# Reshaping a minibinder against a Leptospira copper-binding protein

The target, a four-helix bundle copper-binding protein from Leptospira: MNRKQFVTNSAALFAGASLLSNLAAEDHKHDPSMKMSSGNSKYSKALMSAIHCKLAAELCLSHCISEMAGGDKSLGSCASSTKEVIAACDAFISLASQNSSFTKKSAQLCAEICQSCAKECKKHADHHKECKDCMESCLSCAKEMAKV

The starting binder, of 88 residues: SEEEAEMLRMIASMIEQIIELAKRQFGADARQYIRDTRADARRNGASKREERRALRAARADVRVERRMFRSEARYYGGIAEGLREQAA

In silico complex, binder last:
């Protein structure tokens, strides 16, 4: 990594937060194209839930890797489950954003994976905040996927 | 409405998660930049004095970027906090 790469990477770290901040603004007339397309209004709650759950799973995975590197081997199944959630949420986000005919099947799979991950995260939720947050996000995501 | 409040809390949560992920990634990137600066100096046959100078410059770059990072994190943390207040 050289200086330019470091500066460029650092500048990009908050791009998602900027987009979410604009989305949350009450002035929805600011630019209709800044909203998801009209197709996204059909799945908007499920898409937001999948993005939220993916972020919680990424944080939980990072925490599990750090704890295992520090000697706590008990988090291996939780780490594996969060990787599955990230993959399932990414697939749903891509398919739903395109109004794919596979969106409903992807939602069903995502719900099952989220429920399985929540069970794994529950085992560690009392001692690991990131596992508790991931469990809660997965349960909420599974509920939204069931409505798709 | 209850539905709107839930949406605002979710957006606030996602912003908070992005800030936390950004903190971890910035730390990893800064460490990698310092390691690569040292490795490049040694690969190019730099003297110990030249290596120390290159590392000093790289650490200065990291300090500048850390100040900007902390400013951005504070800004978006405030937005998330405001969204949670609006949802209350």
């Amino acid at each position: 990594m050289n200086r330019k790469q470091f500066v460029t990477n650092s500048a990009a770290l908050f791009a998602g937060a900027s987009l979410l901040s604009n989305l949350a603004a009450e002035d929805h007339k600011h630019d209709p194209s800044m909203k998801m397309s009209s197709g996204n209004s059909k799945y908007s709650k499920a898409l937001m839930s999948a993005i939220h759950c993916k972020l919680a799973a990424e944080l939980c995975l990072s925490h599990c890797i750090s704890e295992m590197a520090g000697g706590d081997k008990s988090l291996g199944s939780c780490a594996s489950s969060t990787k599955e959630v990230i993959a399932a949420c990414d697939a749903f986000i891509s398919l739903a954003s395109q109004n794919s005919s596979f969106t409903k099947k992807s939602a069903q799979l995502c719900a099952e994976i989220c429920q399985s991950c929540a069970k794994e995260c529950k085992k560690h939720a009392d001692h690991h905040k990131e596992c508790k947050d991931c469990m809660e996000s997965c349960l909420s995501c599974a509920k939204e996927m069931a409505k798709v | 409405s209850e539905e709107e409040a839930e949406m605002l809390r979710m957006i606030a949560s996602m912003i908070e998660q992005i800030i936390e992920l950004a903190k971890r990634q910035f730390g990893a990137d800064a460490r990698q930049y310092i390691r690569d600066t040292r490795a490049d100096a040694r690969r190019n046959g730099a003297s110990k004095r030249e290596e120390r100078r290159a590392l000093r410059a790289a650490r200065a770059d990291v300090r500048v970027e850390r100040r900007m990072f902390r400013s951005e994190a504070r800004y978006y943390g405030g937005i998330a906090e405001g969204l949670r207040e609006q949802a209350a």

The site spans two stretches of the target. One runs from Met1 to Ala24 and is largely hydrophobic, with Phe6 and Phe14 prominent. The other is a helical face running from Met48 through His52, Leu55 and Leu59, with Glu130 nearby. The binder's first helix meets both stretches, and its second follows the N-terminal one.

All structures here, and all gains, losses and ties, are computed rather than measured. Each step makes replacements in the template, the leading design at that point, and is judged against it.

## Met14Phe and Ile19Leu

Were the binder to take on Met14Phe and Ile19Leu, the predicted result would be a loss of binding. Binder Met14 reaches target Leu20, Met48, Ile51, His52 and Leu55, whereas the phenylalanine keeps only Met48 and His52. Leu19 gains some contact with target Phe14, but binder Ser13 loses its hydrogen bond to target His52. A rigid ring probably fits less well here than a flexible methionine.

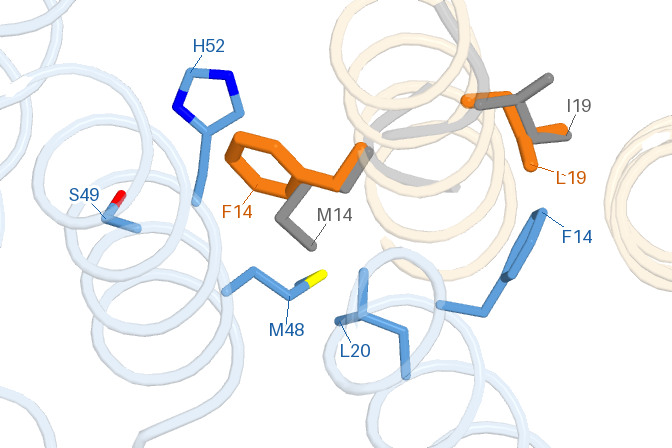
Met14Phe and Ile19Leu near target Phe14, Leu20, Met48 and His52, with the template laid onto the new pose; old side chains are gray, new ones orange and target residues blue. Only one of the repeated predictions is pictured each time, with dashes for its possible hydrogen bonds; the text counts only contacts that most of the models share.

## Met14Phe and Tyr76Trp

For the Met14Phe and Tyr76Trp variant, the modelled interface binds far worse. No reliable pose emerges, so there are no new contacts to read. Binder Tyr76 lies against target Phe14, Ala17 and Ser18, and enlarging it along with Met14 may crowd the interface from both helices.

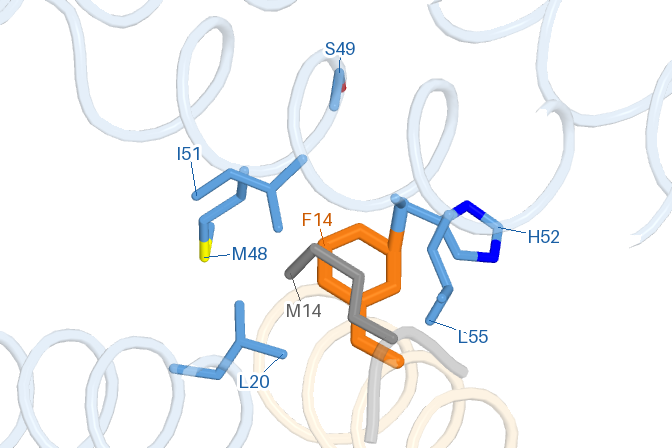
Met14Phe with target Leu20, Met48, Ile51, His52 and Leu55.

## Ile18Leu and Glu65Lys

Predicted binding with Ile18Leu and Glu65Lys worsens sharply, and again the binder cannot be placed with confidence. In the template, Ile18 bridges target Gly16, Ala17 and Leu55, while Glu65 rests on target Phe6 and Val7. Either the shifted branch point or the reversed charge could be responsible.

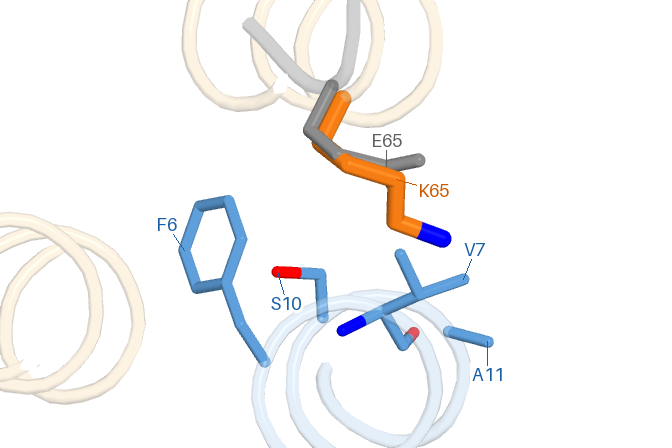
Glu65Lys near target Phe6, Val7, Ser10 and Ala11, with the variant laid onto the template's pose.

## Asp36Lys and Asp61Tyr

In the Asp36Lys and Asp61Tyr variant, computed recognition of the target is poorer. Binder Asp36 hydrogen-bonds to the backbone of target Met1, which the lysine merely grazes. Tyr61 lies against target Arg3 and Phe6 but cannot reproduce the aspartate's salt bridge to Arg3. Although binder Asp29 gains a hydrogen bond to target Asn9, this end of the site seems to prefer acidic partners.

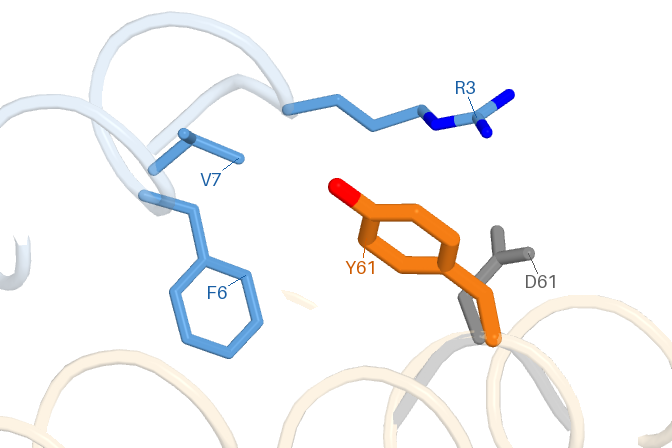
Asp61Tyr with target Arg3, Phe6 and Val7, the template laid onto the new pose.

## Leu21Gln and Tyr76Phe

With Leu21Gln and Tyr76Phe, the prediction is a loss relative to the template. The phenylalanine keeps the tyrosine's contacts, while Gln21 retains target Leu59 but gives up Glu58. Nearby, binder Gln17 leaves target Leu55 and Leu59, and the Ser13 hydrogen bond disappears. Suspicion falls on putting a polar amide in a leucine's place, though the pair is not separated.

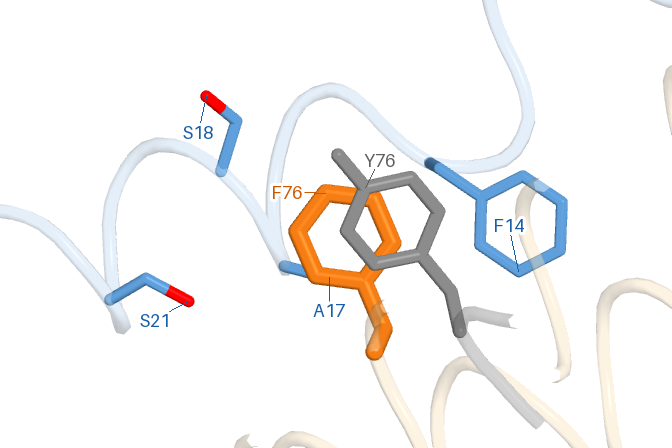
Tyr76Phe with target Phe14, Ala17, Ser18 and Ser21.

## Ser13Thr and Tyr76Asn

Following Ser13Thr and Tyr76Asn, the binder is expected to bind about as strongly as before, and the template stays. Thr13 loses the hydrogen bond to target His52, and Asn76 reaches only target Ala17, releasing Phe14 and Ser18. The contacts do not explain the tie, but it suggests that neither that hydrogen bond nor the ring is indispensable.

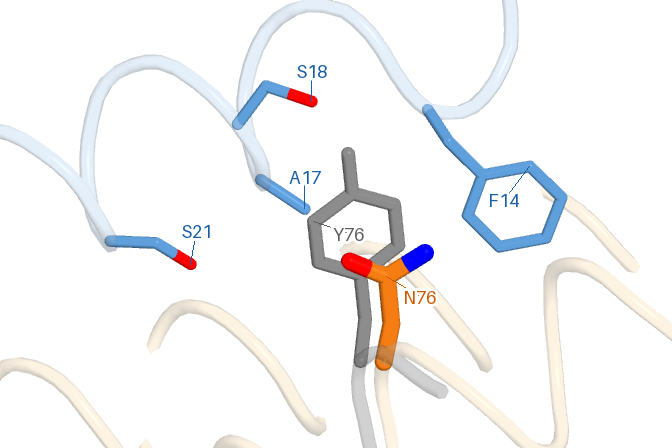
Tyr76Asn with target Phe14, Ala17, Ser18 and Ser21.

## Met14Ile and Asp36Glu

Adopting Met14Ile and Asp36Glu would, by prediction, weaken binding. The isoleucine keeps most of the methionine's neighbours but falls short of target Met48. Glu36 preserves the hydrogen bond to target Met1, although it and binder Tyr33 no longer nestle against that residue. As with phenylalanine, the loss may reflect how well methionine's long, unbranched chain spans this pocket.

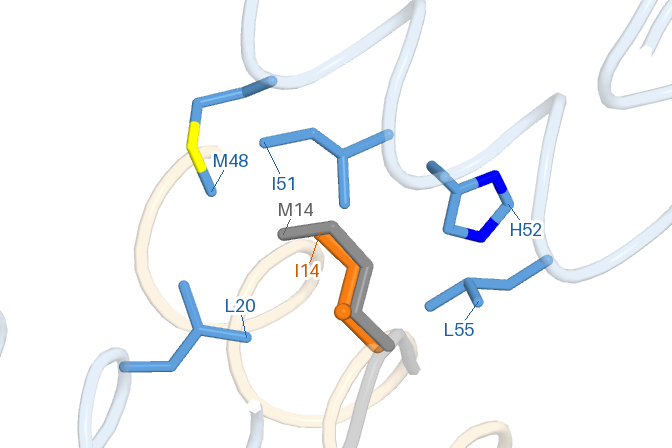
Met14Ile with target Leu20, Met48, Ile51, His52 and Leu55.

## Gln17Leu and Phe69Val

For the Gln17Leu and Phe69Val variant, the modelled interface binds far better, and this becomes the template. Leu17 keeps target Leu55 and Ala56 and trades Leu59 for His52. Val69 stays on target Phe14 but leaves Leu13, and binder Arg24 moves its hydrogen bond from target Ser62 to His63. Covering a largely nonpolar patch with leucine instead of an amide is a plausible source of the gain, but the smaller valine may also let the helices settle.

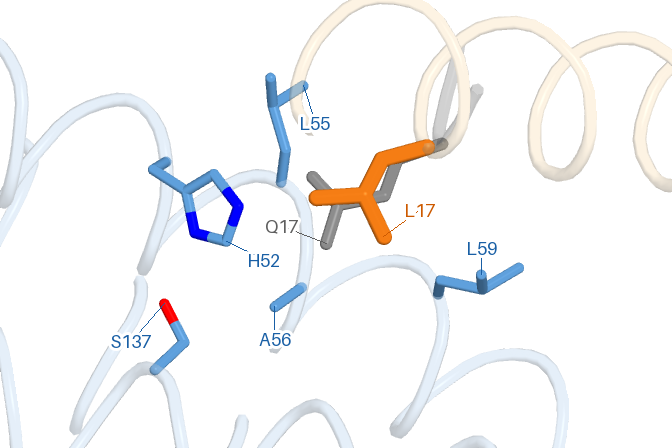
Gln17Leu with target His52, Leu55, Ala56, Leu59 and Ser137.

## Met7Lys and Leu21His

Computed binding with Met7Lys and Leu21His worsens greatly. Lys7 forms a salt bridge with target Asp27, which the methionine only brushes. His21, however, loses target Glu58 and scarcely reaches Leu59, and binder Met14 comes away from target Leu55. A salt bridge at the edge apparently cannot repay looser packing in the middle.

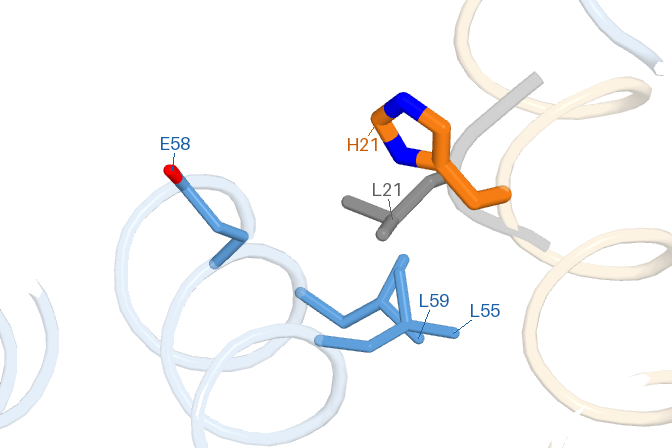
Leu21His with target Leu55, Glu58 and Leu59.

## Met10Ala and Ser13Lys

In the Met10Ala and Ser13Lys variant, predicted recognition is much poorer. Both original side chains engage target His52. Ala10 makes no lasting contact, and Lys13 skims the histidine without a hydrogen bond. Binder Arg24 also loses target His63. Since the Thr13 variant ties without that bond to His52, the lost methionine or the lysine's bulk and charge are likelier causes.

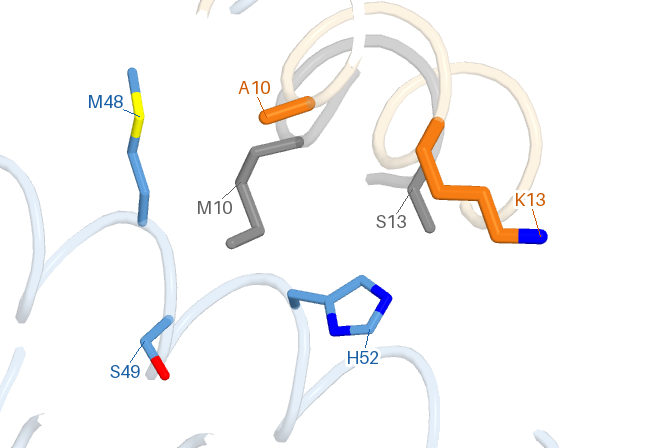
Met10Ala and Ser13Lys with target Met48, Ser49 and His52.

## Glu72Asn and Ile79Val

With Glu72Asn and Ile79Val, the prediction is a gain over the template, and both replacements are carried forward. Asn72 lies against target Phe14 as the glutamate does, Val79 draws back from target Ser21, and binder Ala73 leaves target Phe14. These contacts do not account for the gain. Removing a charge beside an aromatic ring may lower the cost of shedding water.

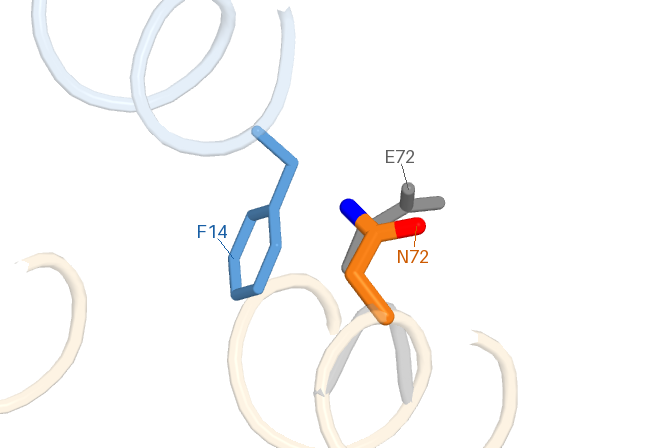
Glu72Asn beside target Phe14.

## Ile18Val and Glu65Leu

Following Ile18Val and Glu65Leu, the binder is expected to bind much more weakly. Val18, a carbon shorter, loses target Gly16, and Leu65 loses target Ser10, which the glutamate reaches in this template. Binder Phe26 and Met68 pick up Ser10 without rescuing the design. Glycine and alanine leave a shallow hollow on the target, which isoleucine presumably fills better.

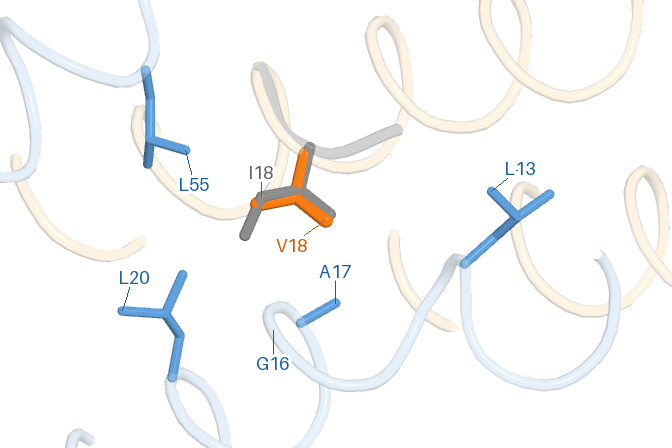
Ile18Val with target Leu13, Gly16, Ala17, Leu20 and Leu55.

## Ile18Thr and Leu21Met

Were the binder to take on Ile18Thr and Leu21Met, the modelled result would be a large loss of binding. Thr18 keeps target Gly16 and Ala17 but no longer bridges to Leu55, and it brings a hydroxyl into nonpolar surroundings. Met21 holds target Leu55 and Leu59 but misses Glu58. Being hydrophobic may not be enough at binder position 21, though the threonine could explain the loss alone.

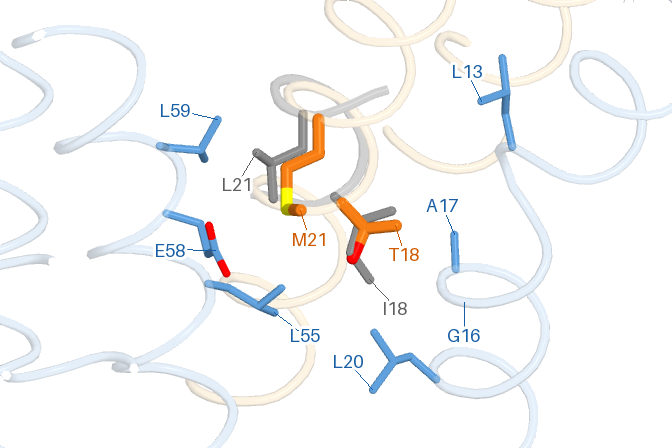
Ile18Thr and Leu21Met with target Gly16, Ala17, Leu55, Glu58 and Leu59.

## Met10Ile and Glu65Gln

For the Met10Ile and Glu65Gln variant, the computed interface binds far worse. Ile10 makes only glancing contact with target Met48 and His52, both well covered by the methionine, so reach seems to matter. Gln65 keeps target Phe6, Val7 and Ser10. Still, lysine, leucine and glutamine at binder position 65 all accompany large losses, so its negative charge may count too.

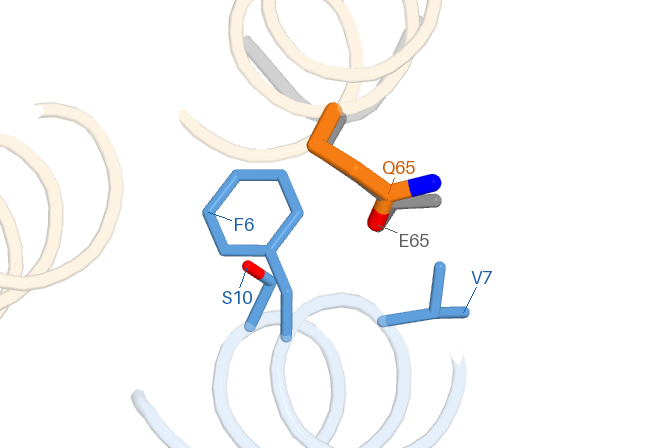
Glu65Gln with target Phe6, Val7 and Ser10.

## Ile18Glu and Arg24His

Predicted binding with Ile18Glu and Arg24His falls steeply. Glu18 has the same target neighbours as isoleucine, but burying a carboxylate among them is probably costly. His24 gains a hydrogen bond to target Ser62 while forfeiting the arginine's salt bridge to target Glu130.

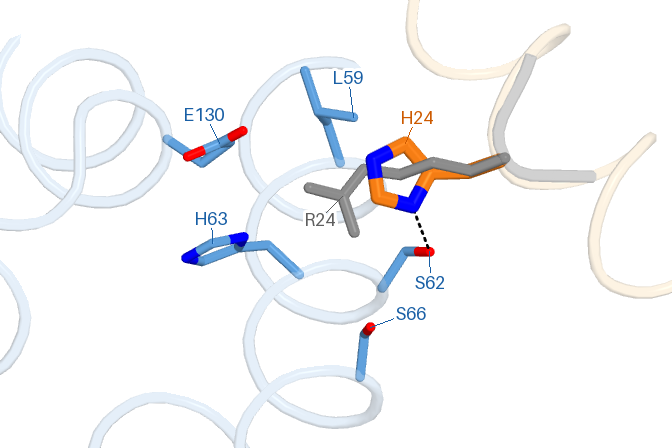
Arg24His with target Leu59, Ser62, His63, Ser66 and Glu130.

## Glu20Arg and Thr37Val

In the Glu20Arg and Thr37Val variant, modelled recognition is poorer. Arg20 stays on target Leu59 and adds salt bridges to target Glu130 and Asp133, but also approaches the like-charged Lys129. Binder position 37 has no lasting target contact in either form. Repulsion may cancel the new bridges, or the valine may affect the binder's own helix.

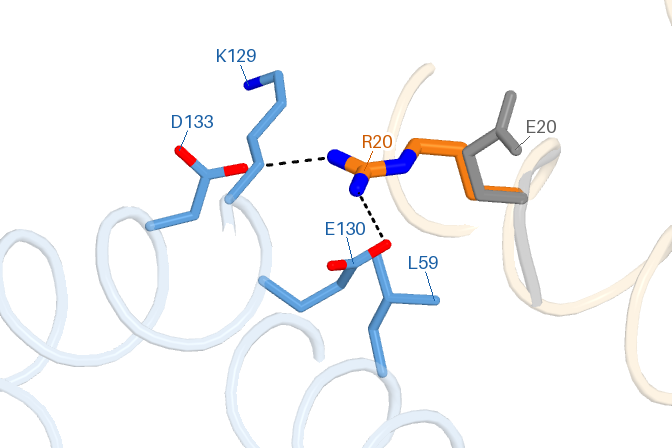
Glu20Arg with target Leu59, Lys129, Glu130 and Asp133.

## The resulting design

The best design carries Gln17Leu, Phe69Val, Glu72Asn and Ile79Val. It is predicted to bind far better than the starting binder, with a confidently modelled interface.

Its sequence: SEEEAEMLRMIASMIELIIELAKRQFGADARQYIRDTRADARRNGASKREERRALRAARADVRVERRMVRSNARYYGGVAEGLREQAA

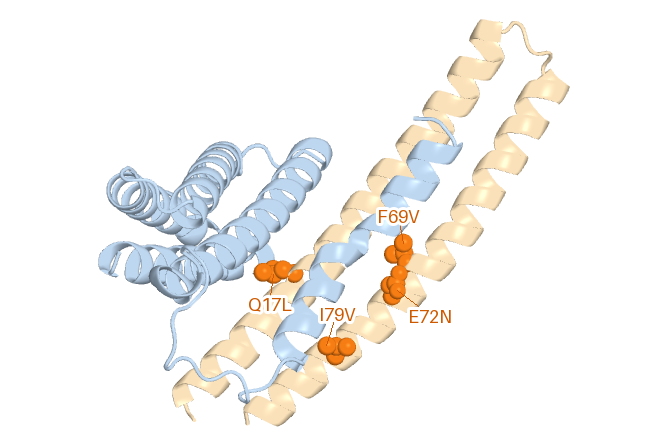
The whole final complex, target pale blue and binder pale orange, with side chains that differ from the start as orange spheres.

## What this target wants

The predictions favor a closely fitted aliphatic face on the binder's first helix, although every replacement comes paired, so individual preferences are inferences. Long, flexible methionines at binder positions 10 and 14 cover target Met48 and His52, Ile18 bridges target Gly16, Ala17 and Leu55, and Leu17 and Leu21 follow the target helix from His52 to Leu59. A small Ser13 sits beside target His52.

Around that core, the models favor keeping binder Arg24 opposite target Glu130, Asp61 opposite target Arg3, Asp36 at target Met1 and Glu65 by target Phe6. The second helix accommodates smaller side chains, with Val69 and the neutral Asn72 against target Phe14, and Val79 near target Ser21.

The things to avoid, by these predictions, are rings or branches in place of the two methionines, polar groups at binder positions 18 and 21, and even conservative changes to Ile18. Neither variant that adds salt bridges at the rim improves predicted binding.